The starting design was a 67-residue minibinder set against the acyl-CoA thioesterase FadM from Inmirania thermothiophila.

Target sequence: MEIVSRAPFRVRRRVGWGACDPAGIIYTPRGVEFAVEVLEAWWREVLEVPWPVLLDALQGGSPIVHLELDYRRPLRPEDELTMTLWLEAIGGASARYRVRGEVAGETAFECVLVAVSIDRARFRARRIPDALRARMERYRADCGTGNS

Starting design: MIPKYELEAIVRFENEDGDVLTKTIILSVFEQDIRRLKDKFREEFKEGYYDAGFSNIEVEFNVRPRR

Predicted complex (target, then binder):
Amino acid sequence: MEIVSRAPFRVRRRVGWGACDPAGIIYTPRGVEFAVEVLEAWWREVLEVPWPVLLDALQGGSPIVHLELDYRRPLRPEDELTMTLWLEAIGGASARYRVRGEVAGETAFECVLVAVSIDRARFRARRIPDALRARMERYRADCGTGNS
Amino acid sequence: MIPKYELEAIVRFENEDGDVLTKTIILSVFEQDIRRLKDKFREEFKEGYYDAGFSNIEVEFNVRPRR
């Protein structure tokens, strides 16, 4: 996965043969896997809080509690997939993300992910820590001023 | 060709304290894939959540035309 922009966070990858069904077309939940990989990379590269650090050092977590995936076009082996992540909303304990996957400049899928900040020990919602919230708000501001 | 249906999966499960938790997944799907995806989600959610220490795992599916 290659980072091609940081605001909005945009990555590029090749669709492998293992992501496709026997007919050579991806209409399974593989787009979900791609979107989650982008979110993990965004936490590592933009928030600078890799998920192992969140779990272990910060005693937290950010499980996805709602996911919508809308395929607009099939993904095929060897497609060059570009994925962009936006942070659409930040609540007290929740964050809503959008990941758009594109091939040759056309949308292949849109994915909405809602994640909830939790206390790891009890799997209970907790407020997003102020330092993380500040970084999230900065990312959102950077995306809005990128060239509107 | 674009998918004409939505498959919604609602997973309910309990943590160690007995709290009921919910995860919702909505996918655009072709009609011919619906049964296969339901079977796949039943296996993955039940096995994965049980291995993670959750209990009382139930999966509900809803299928509707895509808007």

The binder's second strand lay along a target strand, with T24, I26 and S28 making backbone hydrogen bonds to target V65, L67 and L69. On one side, L21 and F54 packed on target F123, while D17 and D19 formed salt bridges with target R124. On the other, F30 rested on target Y27 and R66 paired with target D70.

All structures and outcomes here were computed, and none was measured in a laboratory. Each round edited the parent, the best design so far. Residues belong to the binder unless identified as the target's.

## Round 1: L27I

L27, on the pairing strand, packed against target L69. Its replacement with isoleucine was computed to be strongly unfavorable, and no reliable binding pose emerged. The two residues are isomers, so the difficulty probably lay in shape: isoleucine branches closer to the backbone.

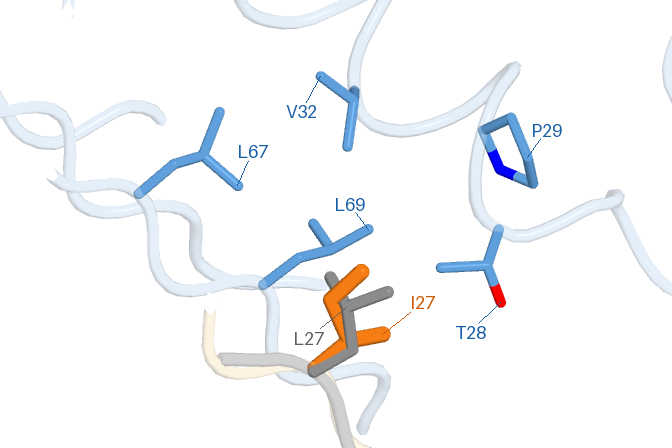
L27I near target T28, P29, V32, L67 and L69, with the old side chain gray, the new one orange and target residues blue. These views use one predicted model apiece and draw its polar contacts as dashes; only those that persist from model to model count as bonds in the text.

## Round 2: L21H

Earlier in the same strand, L21 packed on target F123. Histidine here was computed to be favorable, and L21H was carried forward. H21 kept the packing and added a hydrogen bond to that residue's backbone, while F13 also came to rest on target F123. A ring with polar nitrogens seems suited to a site offering both an aromatic surface and an accessible backbone.

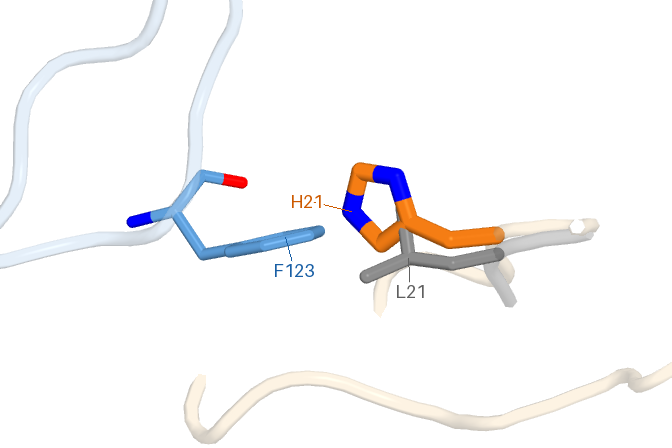
L21H beside target F123.

## Round 3: R66L

In the C-terminal tail, R66 formed a salt bridge with target D70 and a hydrogen bond to the backbone of target Y71, though it lay near the like charge of target R72. The edit to leucine was computed to be highly unfavorable, leaving the binder's placement uncertain. Leucine can make neither polar interaction, a loss that apparently outweighed any relief from repulsion.

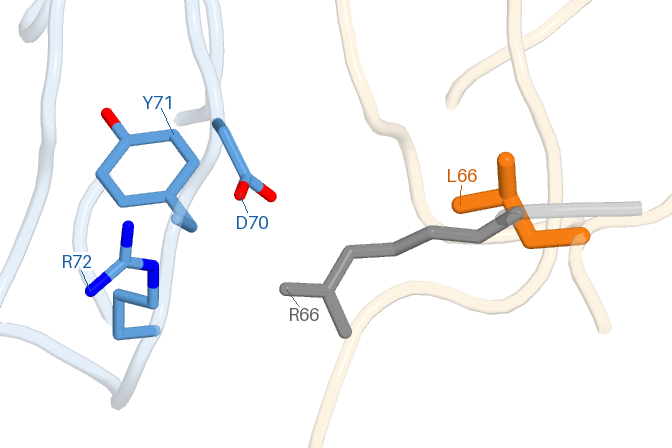
R66L with target D70, Y71 and R72.

## Round 4: I2L

Near the N-terminus, I2 only grazed target R72 and R73. Leucine was computed to be about neutral, so the parent stayed. L2 packed on target R72, R73 and P74, but the closer contact brought no evident benefit.

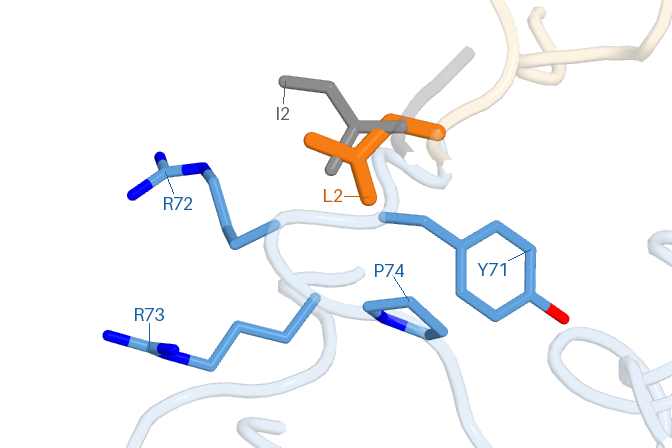
I2L alongside target Y71, R72, R73 and P74.

## Round 5: R66S

Serine next replaced R66, the partner of target D70 and the Y71 backbone. The result was computed to be severely unfavorable, with no dependable pose. Although polar, serine is uncharged and probably too short to reach those partners.

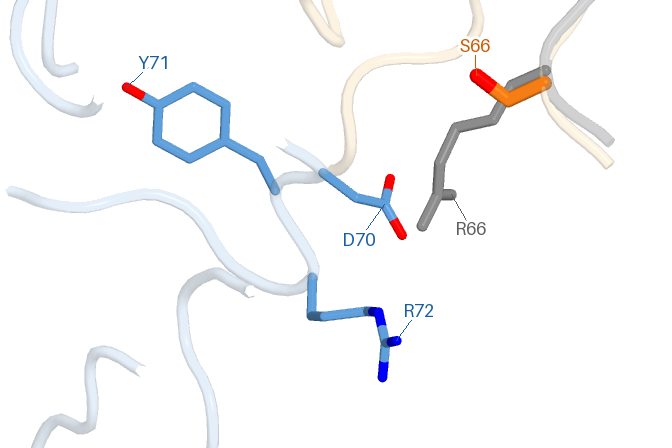
R66S laid onto the parent's pose, with target D70, Y71 and R72.

## Round 6: F13E

F13, in the first strand, packed on target F123. Substituting glutamate was computed to be unfavorable. E13 made no lasting target contact, and D17 lost its salt bridges to target R122 and R124. The aromatic packing may have helped hold the neighboring loop within reach of those arginines.

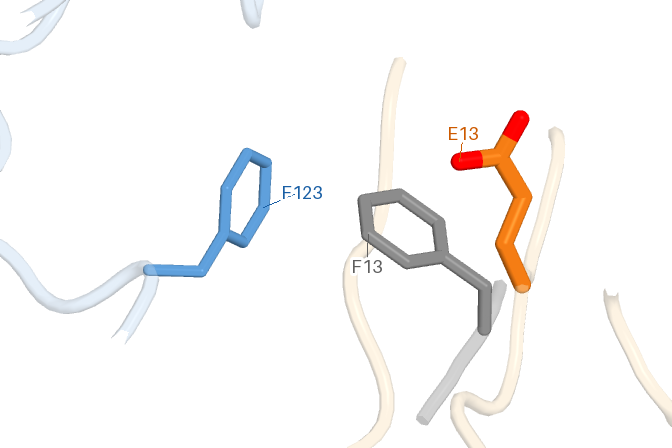
F13E next to target F123.

## Round 7: I2H

The light contact between I2 and target R72 and R73 was revisited with histidine. This edit was computed to be unfavorable. H2 hydrogen-bonded to the backbone of target R72, but P3 no longer packed on target Y71, and R66 moved away from target R72. The new bond may have come at the price of a displaced N-terminus.

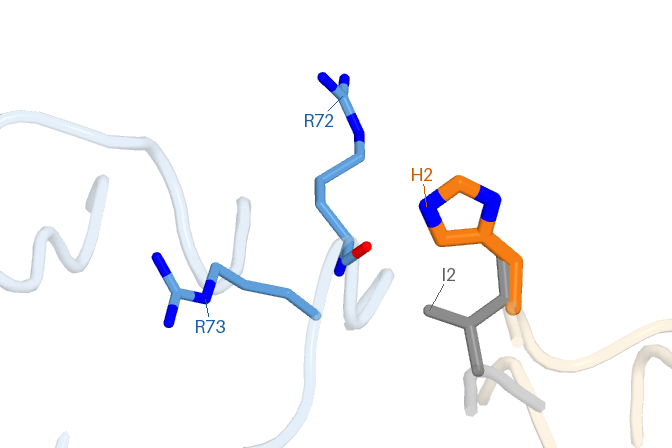
I2H near target R72 and R73.

## Round 8: A52M

A52, in the helix, had no consistent contact with the target. Methionine was computed to be favorable, and A52M joined L21H in the parent. M52 also stayed clear of the target, but N15 gained a hydrogen bond to the backbone of target F123. The effect was presumably indirect, perhaps through packing within the binder.

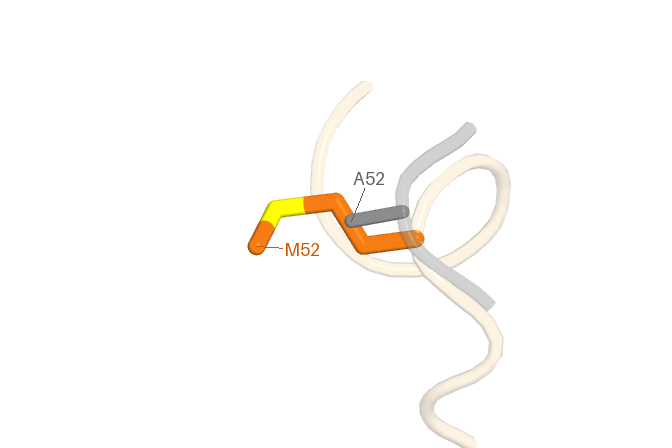
A52M, with no target residue close enough to be drawn.

## Round 9: P3S

P3, in the N-terminal loop, packed on target Y71. Changing it to serine was computed to be very unfavorable, and the complex could not be modelled with confidence. Proline both stiffens the backbone and stacks well on aromatic rings, and either property may have mattered.

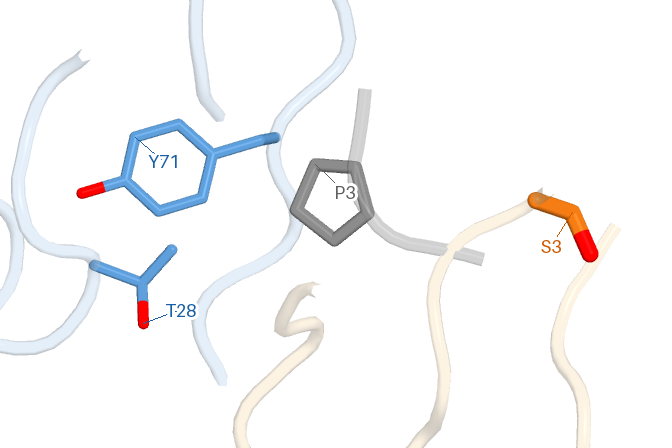
P3S laid onto the parent's pose, with target T28 and Y71.

## Round 10: D17W

D17, in the loop between the first two strands, formed a salt bridge with target R124. With tryptophan there, the outcome was computed to be essentially unchanged, and the parent was retained. W17 packed on target R122, while both its position and D19 lost their bridges to target R124. Packing an aromatic ring against arginine may have offset the lost charge pairs.

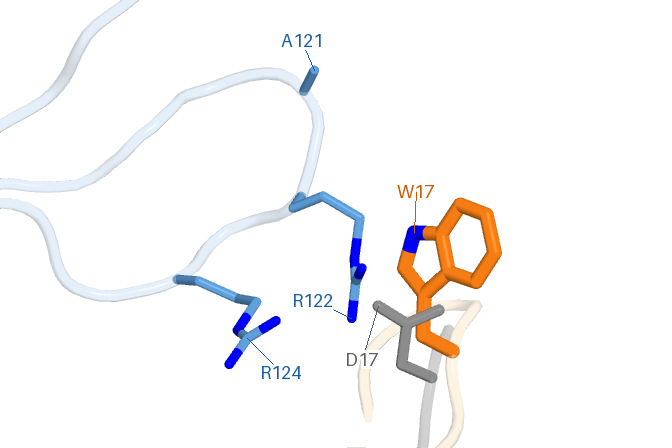
D17W with target A121, R122 and R124.

## Round 11: L27W

By now L27 packed on target T28 and P29 as well as L69. Tryptophan in its place was computed to be strongly unfavorable and gave no trustworthy pose. The large ring probably could not fit while the two strands stayed paired.

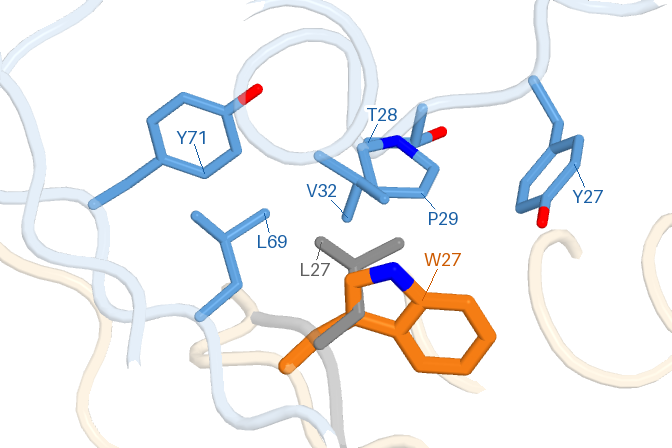
L27W among target Y27, T28, P29, V32, L69 and Y71.

## Round 12: L27I

Isoleucine was tried again in place of L27, now on a parent where leucine touched target T28, P29 and L69. It was computed to be unfavorable, though less so than in round 1. I27 packed on target V32 instead, D33 gained a hydrogen bond to target T28, and L37 lost its packing on target Y27. The altered branching appeared to shift how the helix sat.

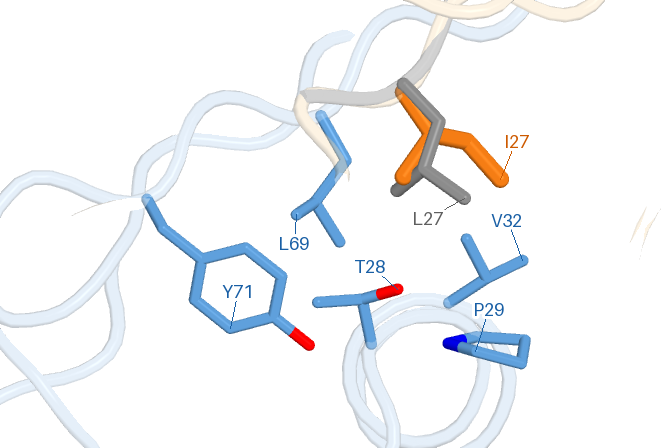
L27I among target T28, P29, V32, L69 and Y71.

## Round 13: K40L

K40, on the helix, made only glancing contact with target Y27. The leucine edit was computed to be unfavorable. L40 merely brushed target P29, while L27 lost its packing on that proline and F30 lost its packing on target T28. The nonpolar side chain evidently found little to pack against.

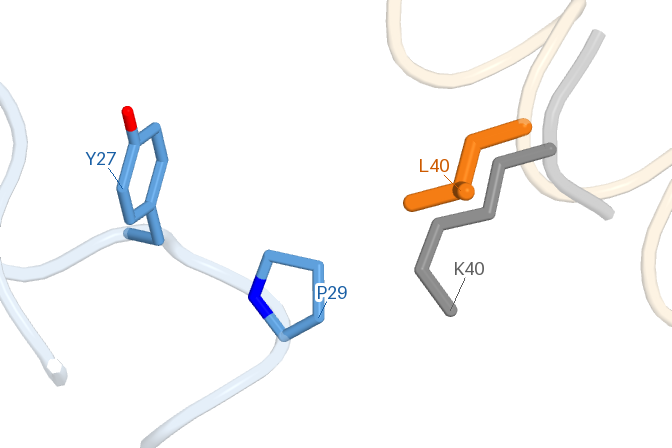
K40L near target Y27 and P29.

## Round 14: E16K

E16, a loop residue, had no persistent target contact. Reversing its charge with lysine was computed to be favorable, and E16K was kept. K16 made no regular contact either, and R36 lost its packing on target Y27. The contacts did not explain the gain.

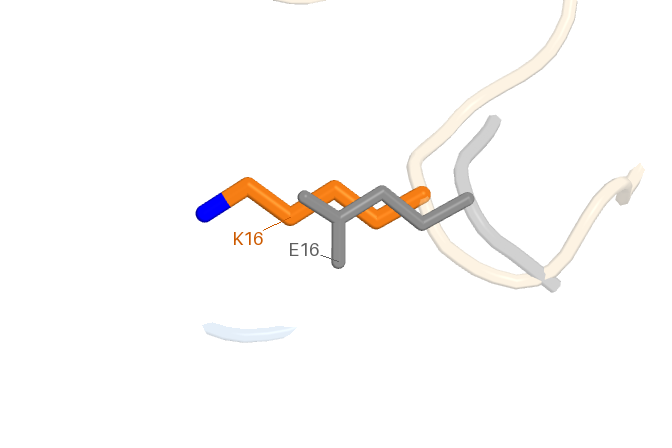
E16K, with no target residue near enough to be shown.

## Round 15: R66Y

Tyrosine replaced R66, which still bridged to target D70 and bonded to the target's Y71 backbone. This was computed to be highly unfavorable. Y66 hydrogen-bonded to and packed on target D70, but both original interactions were gone. Packing was also lost between I2 and target R73, L27 and target P29, and F30 and target I25. As with leucine and serine, the missing positive charge was a likely cause.

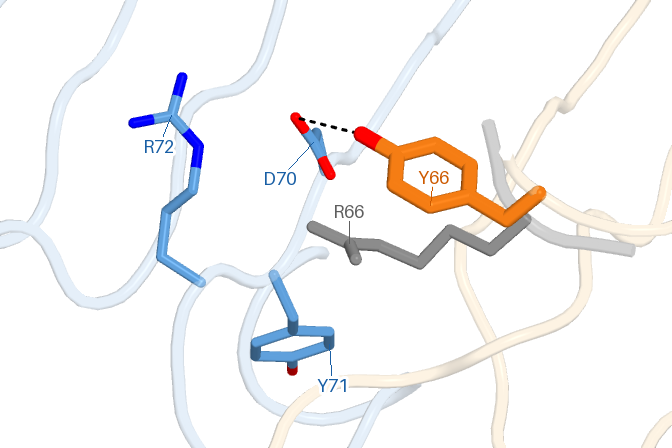
R66Y with target D70, Y71 and R72.

## Round 16: K40E

K40, still scarcely touching target Y27, was changed to glutamate. The edit was computed to be favorable and entered the parent. E40 hydrogen-bonded to and packed on target Y27, as did R36, and D33 packed there too. A carboxylate can accept a hydrogen bond from a tyrosine hydroxyl, which lysine and leucine cannot, and this probably helped seat the helix.

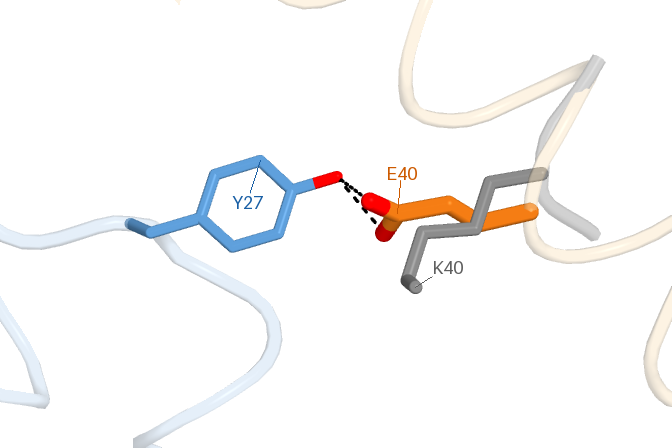
K40E beside target Y27.

## Round 17: Y50K

Y50, on the helix, did not regularly touch the target. Lysine was computed to make no real difference and was not adopted. K50 likewise stayed out of the interface.

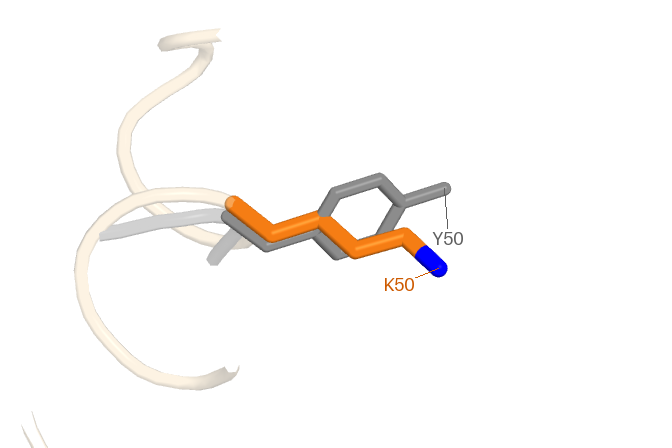
Y50K, with no target residue close enough to be drawn.

## Round 18: R67Q

The terminal residue, R67, had no stable target contact. Glutamine was computed to be roughly neutral, leaving the parent in place. Q67 found no partner either, suggesting that the tail's useful charge was specifically that of R66.

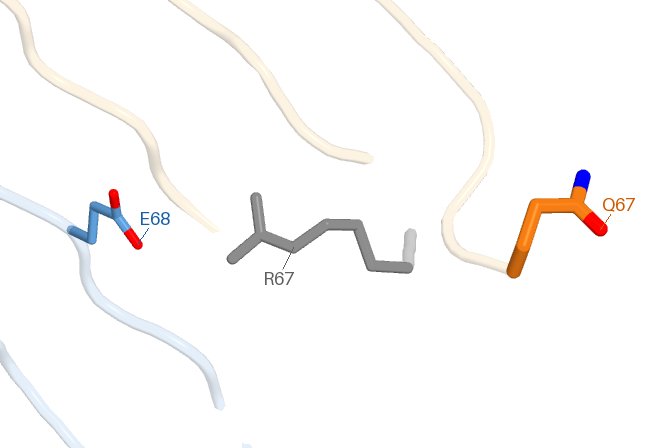
R67Q near target E68.

## Round 19: A9T

A9, in the first strand, made no sustained contact with the target. Threonine was computed to be neither favorable nor unfavorable, and the parent stood. T9 gained no contact. Packing of I2 on target P74 and of L27 on target P29 lapsed, as did a hydrogen bond from S28 to target T28, with no apparent net cost.

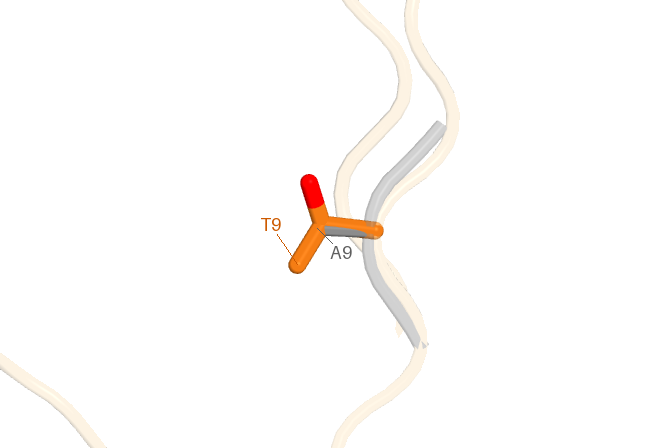
A9T, with no target residue near enough to be shown.

## The final design

The best design combined L21H, A52M, E16K and K40E. It was computed to be far more favorable than the start, with a confidently predicted interface.

Final design: MIPKYELEAIVRFENKDGDVHTKTIILSVFEQDIRRLKDEFREEFKEGYYDMGFSNIEVEFNVRPRR

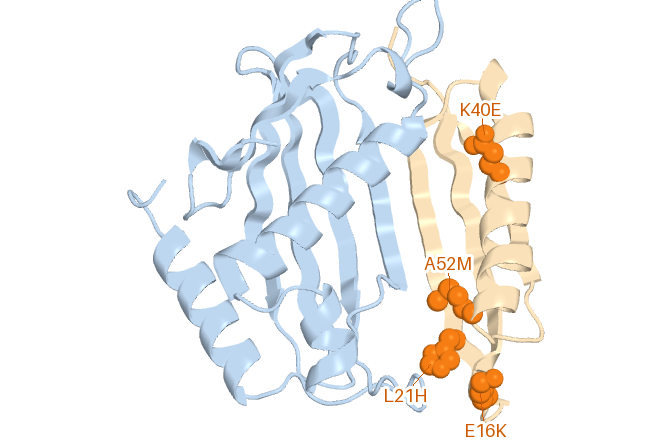
The whole final complex, with the target pale blue, the binder pale orange and side chains that differ from the start as orange spheres.

The predictions favor a binder built around a strand, here T24, I26 and S28, that pairs with the backbone of target V65, L67 and L69. Within it, position 27 prefers leucine against target T28, P29 and L69, over either isoleucine or bulky tryptophan. Target D70 and Y71 call for arginine at position 66 and proline at position 3, and the uncharged replacements tried at 66 and serine at 3 are best avoided.

Around target F123, the predictions favor an aromatic ring rather than an acid at position 13, along with backbone hydrogen bonds from H21 and N15. Target R122 and R124 accept either aspartate or tryptophan at position 17. Target Y27 suits a hydrogen-bond acceptor such as glutamate at position 40, supported by D33, R36 and L37, rather than lysine or leucine. Position 2 does better with an aliphatic side chain than with histidine, and M52 and K16 are favored despite having no steady contact with the target.